The binder covers a patch of β-strands and connecting loops on its target, a PqqD family protein from Chloroflexota. This surface mixes nonpolar side chains with charged ones, and the binder, an 89-residue miniprotein, meets it mainly with one strand and one helix.

Target sequence: MITPNPPQTYFCPPHIRWAYDAACILVVNEQTRQAHMLVAEEAAIWDWLMLGYSYAQLIQFIAASSDLPTVQAENHLRQQLQTWQESGLLQKVAHHG

Starting binder: MEAELEIDAEERDGVIYANITYRVDGKTLEADVVIDENGRVTMELSNADFSKDVYIEIVRAVKEIKRIMSRLGKNARFFLSRRFRRRRR

Structure prediction before any mutation:
Amino acid sequence: MITPNPPQTYFCPPHIRWAYDAACILVVNEQTRQAHMLVAEEAAIWDWLMLGYSYAQLIQFIAASSDLPTVQAENHLRQQLQTWQESGLLQKVAHHG
Amino acid sequence: MEAELEIDAEERDGVIYANITYRVDGKTLEADVVIDENGRVTMELSNADFSKDVYIEIVRAVKEIKRIMSRLGKNARFFLSRRFRRRRR
Repeated sequence: MITPNPPQTYFCPPHIRWAYDAACILVVNEQTRQAHMLVAEEAAIWDWLMLGYSYAQLIQFIAASSDLPTVQAENHLRQQLQTWQESGLLQKVAHHG
Repeated sequence: MEAELEIDAEERDGVIYANITYRVDGKTLEADVVIDENGRVTMELSNADFSKDVYIEIVRAVKEIKRIMSRLGKNARFFLSRRFRRRRR
């Protein structure tokens, strides 16, 4: 299943840093000094995203790991990305001339 | 060199409130930690220009808080102070 045009691309601003301890990730916003500890599936999605897997690959990883249809996995991924965007951990790539 | 970790943690109504103080090489990092009733951890750091090794120690401290509080039960409070030597470089 190839998505011909994914709706949004996200990047991680340079003031967002993170560190691992085993399967936990501390994500630090160095501008606000707020930090979030990610665990379980949330940590896995962050790790996959920062490793550079595509949006389509992330959908497939979530669907497989959670035994979900791909439509539900995509909805889950969209919600996760939006939560991180609203928390300032990700930014949307601006599409303009 | 030498490091010092202090934790002051209290549980009220399913929420853990903690202060972590980590001192190493004359620098101090404080973290005000909230662990909500669903286990989600957020924190505010006094400074954010430390290395990743310092952030890893904060993660380990939060794991320790969760472990100790699970054993102590509701409305518990504890203090912990620990000194240790880090591997050089």

All structures here are models, and every effect on binding is computed rather than measured. Each trial mutates the parent, the best design so far.

The first trial changes binder Leu45 to Val. The leucine sits in the contacting strand, packing on target Val28 and hydrogen-bonding through its backbone to Arg33. With this mutation, the binder is predicted to hold the target less firmly. Valine keeps the backbone pairing and leans on Arg33, but seems too short to reach Val28.

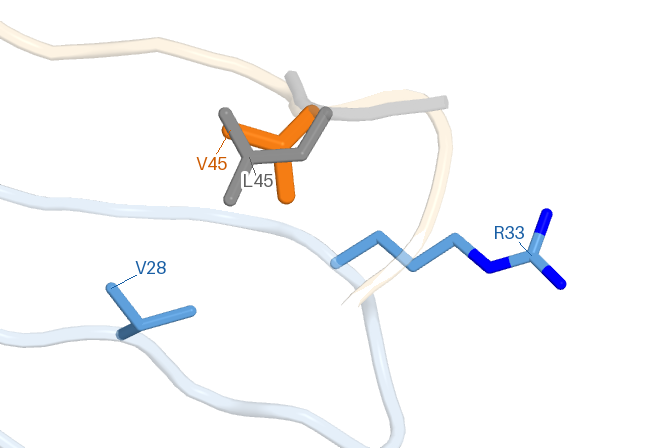
Leu45 to Val near target Val28 and Arg33, with the old side chain gray, the new one orange and target residues blue. Only one of the repeated predictions is pictured each time, with dashes for its possible hydrogen bonds; only those that persist from model to model count as bonds in the text.

Binder Arg40, a strand residue salt-bridged to target Glu42, changes to Lys. The variant is expected to perform like the parent, which stays. Lysine forms the same bridge, so either positive side chain appears to serve.

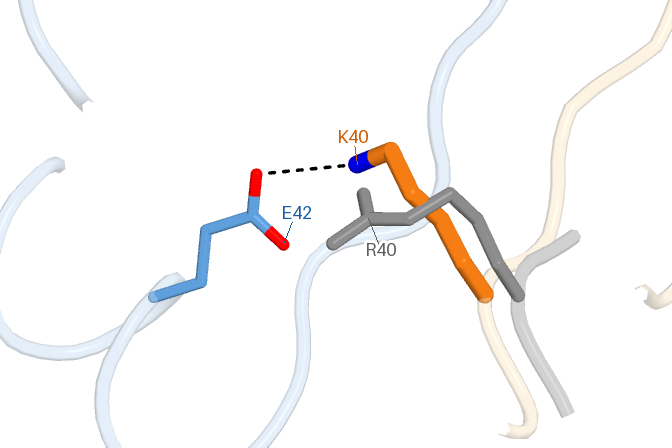
Arg40 to Lys, with target Glu42.

Tyr55 to Val replaces a binder helix residue that rests on target Leu26 and Val28 and hydrogen-bonds to Glu30. If it is made, binding is likely to be poorer. Valine touches Ala19 and Leu26 but reaches neither Val28 nor Glu30. Nearby contacts rearrange, with binder Phe50 settling on Val28, apparently without making up for the ring and its hydroxyl.

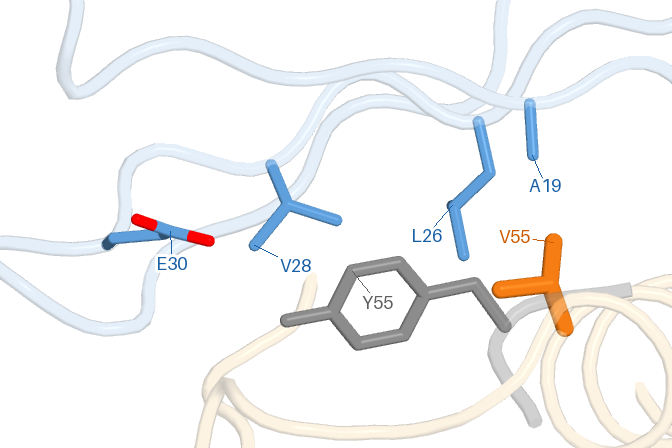
Tyr55 to Val, with target Ala19, Leu26, Val28 and Glu30.

Binder Ala48, in the loop between strand and helix, lies against target Glu30 and changes to Tyr. With tyrosine in place, predicted binding is much weaker than for the parent. The model finds no reliable placement for the binder, perhaps because the ring is too large for this spot.

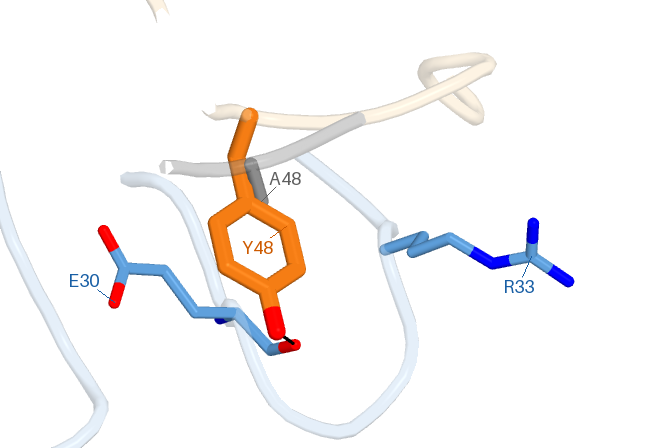
Ala48 to Tyr, with target Glu30 and Arg33.

Val41 to Met alters a binder strand residue that both packs on target Met37 and pairs with its backbone. The modelled binder holds the target less firmly. Both contacts survive, though binder Glu44 loses its salt bridge to Arg33. The cause is uncertain, but methionine may brace a strand less well than β-branched valine.

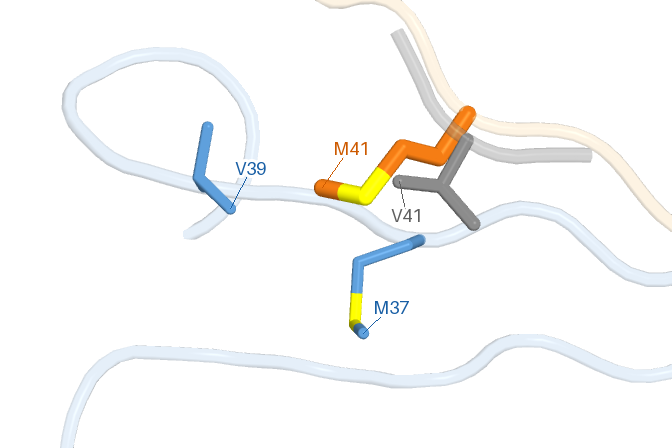
Val41 to Met, with target Met37 and Val39.

Val62 to Asn affects the binder helix where it too packs on target Met37. This variant is predicted to underperform the parent by a wide margin. Asparagine still touches Met37, so the likely cost is a polar amide, which gives up favorable contact with water, against a nonpolar side chain.

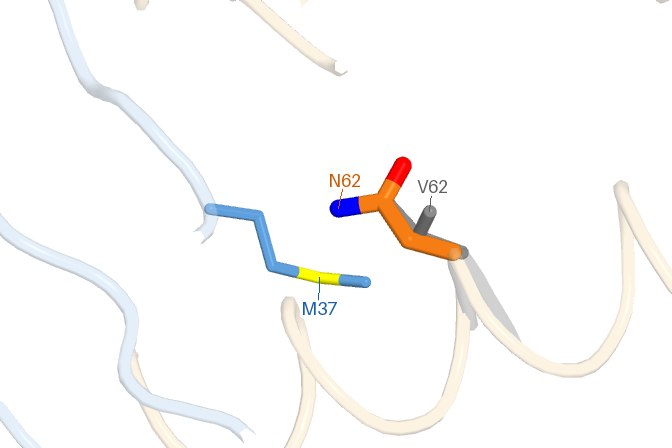
Val62 to Asn, with target Met37.

Binder Val59, a helix residue lying on target Asp21 and Leu26, changes to Trp. Binding is likely to be far poorer. No dependable pose emerges, which suggests that the space under the helix cannot take an indole ring.

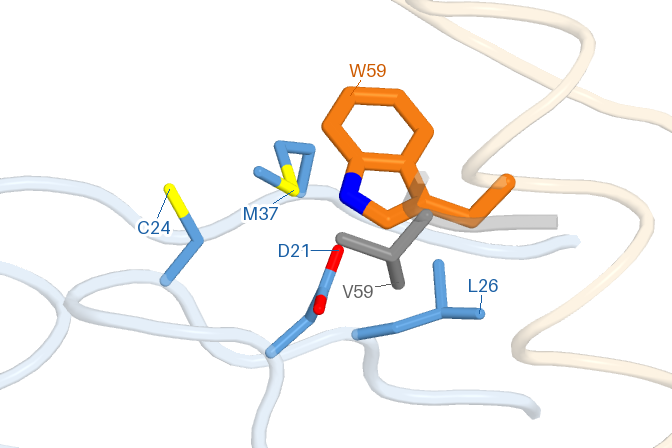
Val59 to Trp, with target Asp21, Cys24, Leu26 and Met37.

Ala48 to Asp returns to the binder loop position touching target Glu30. With aspartate in place, computed binding is much weaker. The new residue makes no lasting contact, and target Arg33 loses its salt bridge with binder Glu44 and a hydrogen bond from Leu45. Repulsion from Glu30 plausibly displaces the loop.

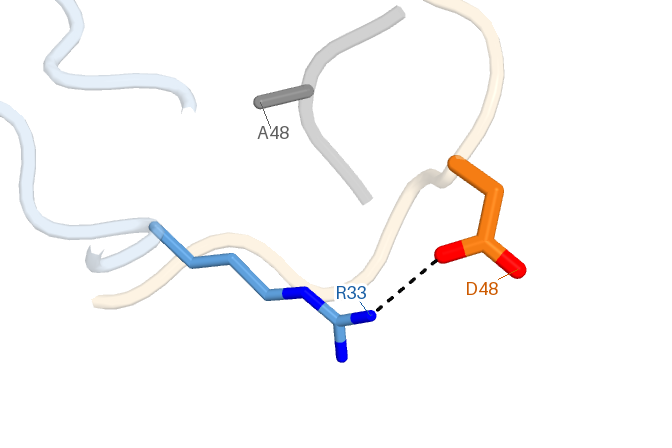
Ala48 to Asp near target Arg33, with the old binder overlaid on the new pose.

Two binder helix mutations come together, Tyr55 to His and Ile56 to Leu. The tyrosine contacts target Leu26, Val28 and Glu30, and the isoleucine packs on Asp21. The binder is predicted to hold the target far less firmly. Leucine still meets Asp21, but histidine keeps only Leu26, and binder Lys63 loses its hydrogen bond to the Asp21 backbone. Histidine's shorter reach is a plausible cause, though the two effects cannot be separated.

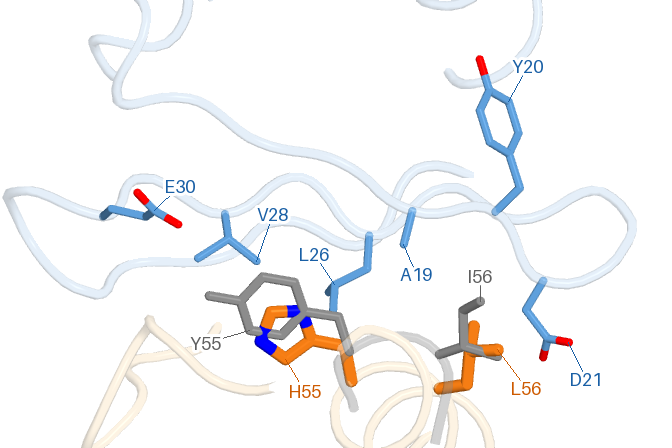
Tyr55 to His and Ile56 to Leu, with target Ala19, Tyr20, Asp21, Leu26, Val28 and Glu30.

Leu45 to Met is paired with Ala48 to Arg, at binder positions that touch target Val28 and Arg33, and Glu30, respectively. The variant is expected to fall well short of the parent. Methionine keeps Val28 and arginine lies on Glu30 without a salt bridge. Arg33 loses a hydrogen bond and its bridge to binder Glu44, while binder Asp49 comes near the like-charged Glu30. The loop may be distorted, through either mutation or both.

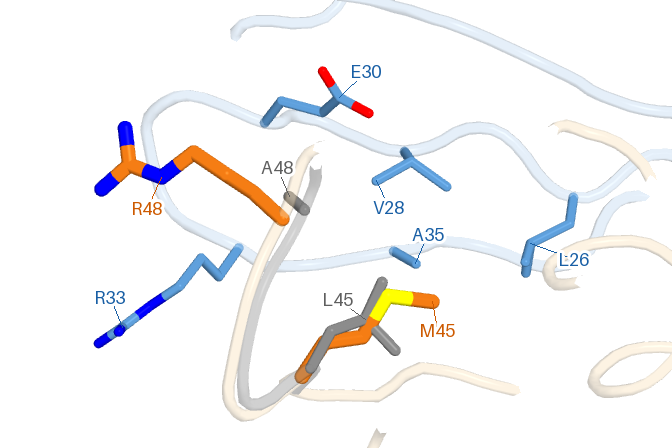
Leu45 to Met and Ala48 to Arg, with target Leu26, Val28, Glu30, Arg33 and Ala35.

Binder Lys66, a helix residue that only grazes target Met37, changes to Arg. Binding is likely to be comparable, and the parent stays. Arginine finds no steady partner, as might be expected at the fringe of the interface.

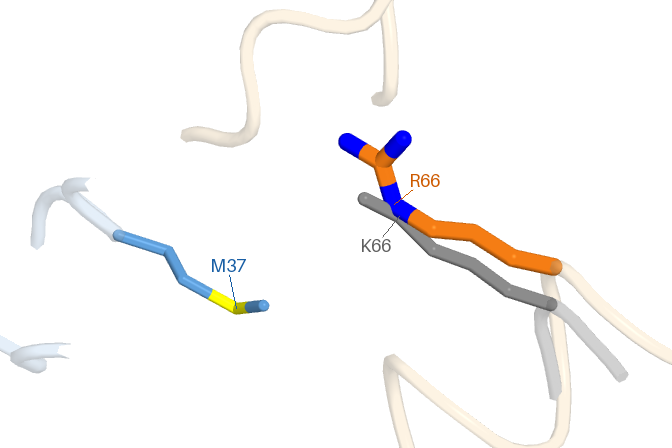
Lys66 to Arg, with target Met37.

Arg60 to Phe replaces a binder helix residue that packs on target Asp21 and forms a salt bridge with it. With phenylalanine in place, predicted binding is weaker. The ring makes no stable contact, probably because it offers nothing to a carboxylate.

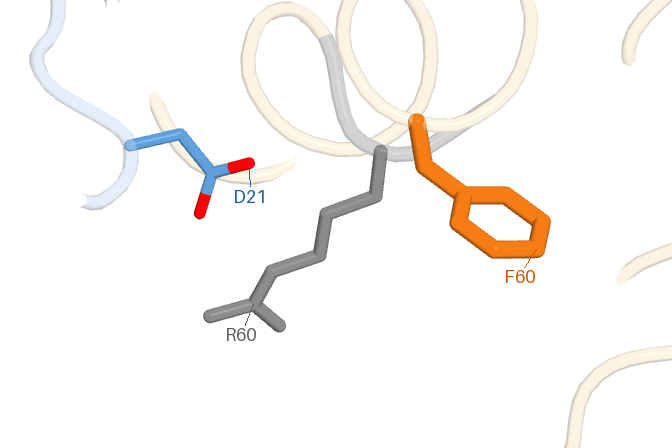
Arg60 to Phe, with target Asp21.

Glu44 to Gln and Ala48 to Val are tried together. In the binder's strand, Glu44 forms a salt bridge with target Arg33, while Ala48 touches Glu30. The binder is predicted to hold the target more firmly, and this design becomes the parent. Glutamine trades the bridge for hydrogen bonds to the backbone of Thr32 and Arg33, and valine packs on both Glu30 and Arg33. A compact, uncharged side chain may fill this corner without crowding it, but neither mutation can be credited alone.

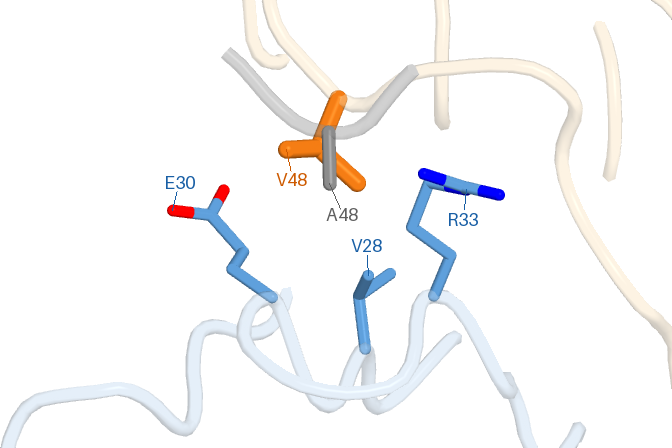
Ala48 to Val, with target Val28, Glu30 and Arg33.

Tyr55 to His is now combined with Val59 to Ala in the binder helix. The tyrosine contacts target Leu26, Val28 and Glu30, and in this parent the valine covers Asp21, Leu26 and Met37. The variant is expected to underperform the parent badly. Histidine only brushes Leu26, and alanine Met37. Binder Thr42 gains contact with His36, but Lys63 loses its bond to the Asp21 backbone. Shrinking both side chains probably leaves the helix poorly seated.

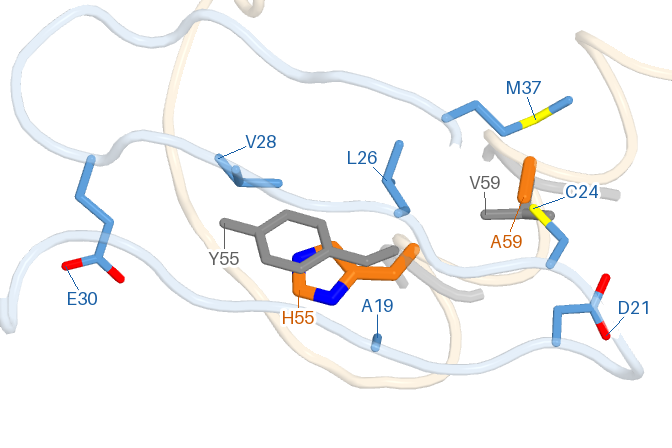
Tyr55 to His and Val59 to Ala, with target Ala19, Asp21, Cys24, Leu26, Val28, Glu30 and Met37.

Leu45 to Glu comes with Lys52 to Tyr. The binder's leucine contacts target Val28 and Arg33, and its helix lysine packs on Ala19. If both are made, binding is likely to be much poorer. The model cannot place the binder with confidence. A charge against nonpolar Val28 is a reasonable suspect, although the tyrosine may contribute.

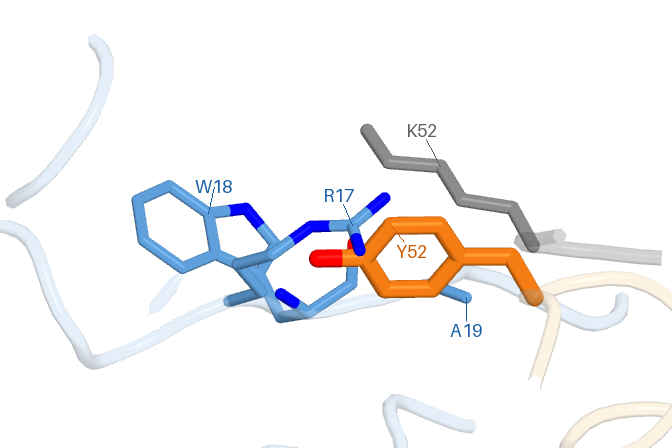
Lys52 to Tyr near target Arg17, Trp18 and Ala19, with the variant overlaid on the earlier design's pose.

Val59 to Ile changes the binder helix residue over target Asp21, Leu26 and Met37. With isoleucine in place, predicted binding is stronger, and this design becomes the parent. Isoleucine keeps those contacts and adds Tyr20. One extra carbon seems to fill space that valine leaves open, without the bulk of tryptophan.

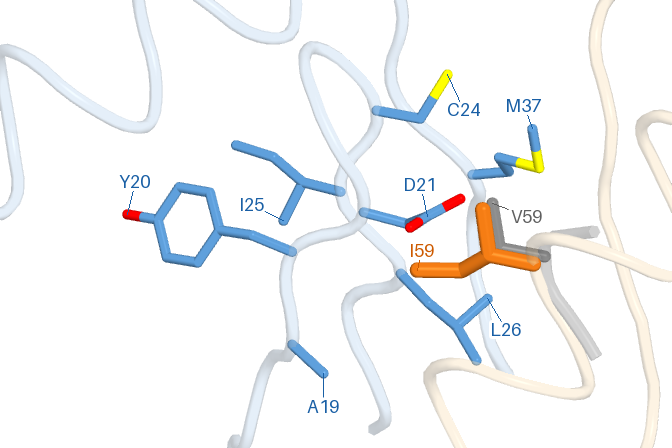
Val59 to Ile, with target Ala19, Tyr20, Asp21, Cys24, Ile25, Leu26 and Met37.

Val15 to Thr accompanies Asn47 to Gln. Binder Val15, on another strand, has no steady target contact, and loop residue Asn47 skims target Arg33. The binder is predicted to hold the target just as firmly, so the parent stays. Both new residues remain peripheral, which probably explains the tie. Elsewhere, binder Leu45 gains contact with Ala35 and Lys52 loses a hydrogen bond to the Trp18 backbone.

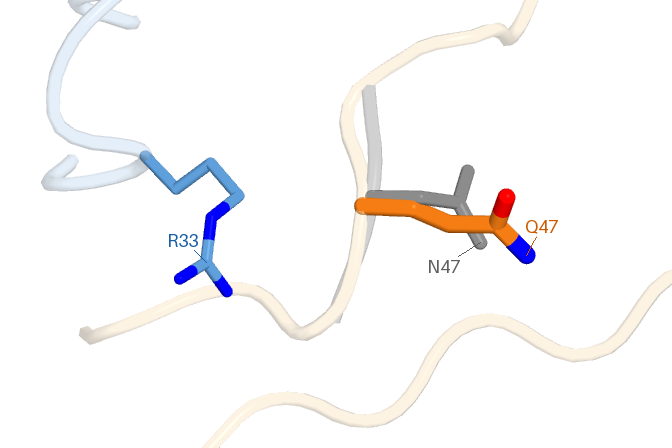
Asn47 to Gln, with target Arg33.

Binder Ser46, a loop residue whose backbone hydrogen-bonds to target Arg33, changes to Asn. The variant is expected to underperform the parent. Asparagine hardly touches Arg33, and since the lost bond comes from the backbone, the larger side chain may act by shifting the loop.

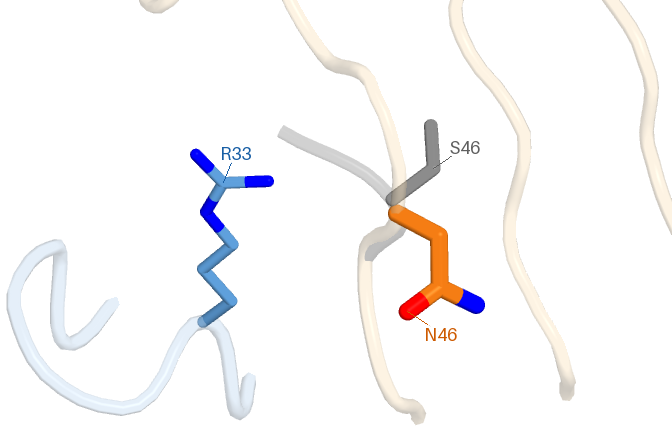
Ser46 to Asn, with target Arg33.

Asp49 to Pro is paired with Lys63 to Arg. Binder Asp49, in the loop, has no lasting contact, whereas Lys63 in the helix packs on target Cys24 and binds Asp21 through a salt bridge and a backbone hydrogen bond. Binding is likely to be comparable, and the parent stays. Proline also remains clear of the target. Arginine keeps both links to Asp21, which may matter more than the lost Cys24 contact or the lapsed bond between binder Lys52 and Trp18.

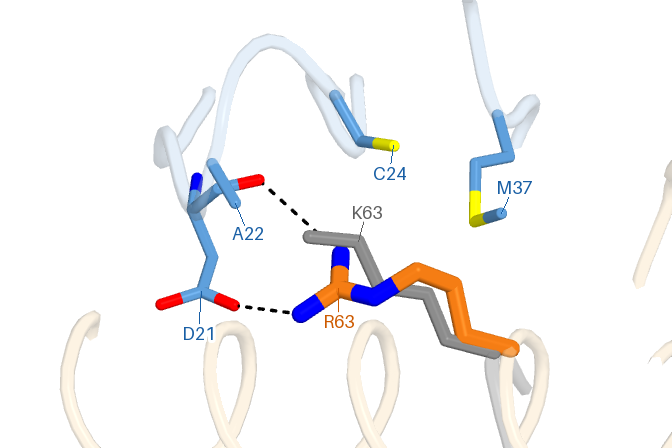
Lys63 to Arg, with target Asp21, Ala22, Cys24 and Met37.

The best design carries Glu44 to Gln, Ala48 to Val and Val59 to Ile. It is predicted to bind far better than the starting binder, with a confidently modelled interface.

Final binder: MEAELEIDAEERDGVIYANITYRVDGKTLEADVVIDENGRVTMQLSNVDFSKDVYIEIIRAVKEIKRIMSRLGKNARFFLSRRFRRRRR

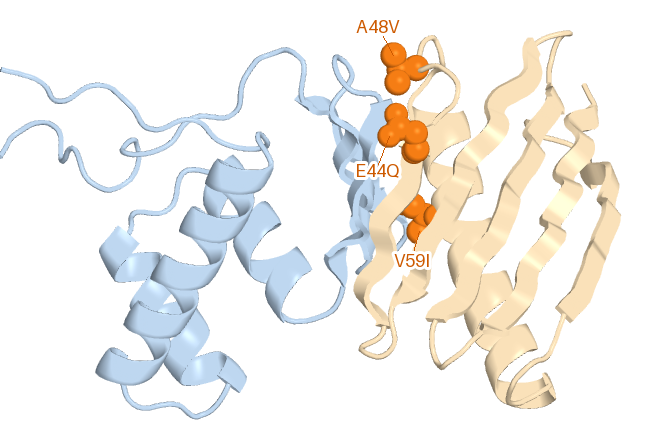
The final complex, with the target pale blue, the binder pale orange and side chains that differ from the start as orange spheres.

For this target, the predictions favor a binder strand that pairs, through positions 41, 43 and 45, with the backbone of target Met37, Ala35 and Arg33. Closely fitted side chains should cover the nonpolar patch of target Leu26, Val28 and Met37: Val41, Met43 and Leu45 from the strand, and Tyr55, Ile58, Ile59 and Val62 from the helix. Tyrosine at 55 also reaches target Glu30, and position 59 does best with a medium-sized branched residue.

Around that patch, the predictions favor positive side chains at binder positions 60 and 63, facing target Asp21. Near target Glu30 and Arg33, they favor Ser46 and the combination of Gln44 with Val48. Binder positions 40 and 66 tolerate swaps between lysine and arginine. They argue against large rings at 48 or 59, shorter side chains at 45 or 55, an acid beside target Glu30, and a polar residue at 62 against target Met37.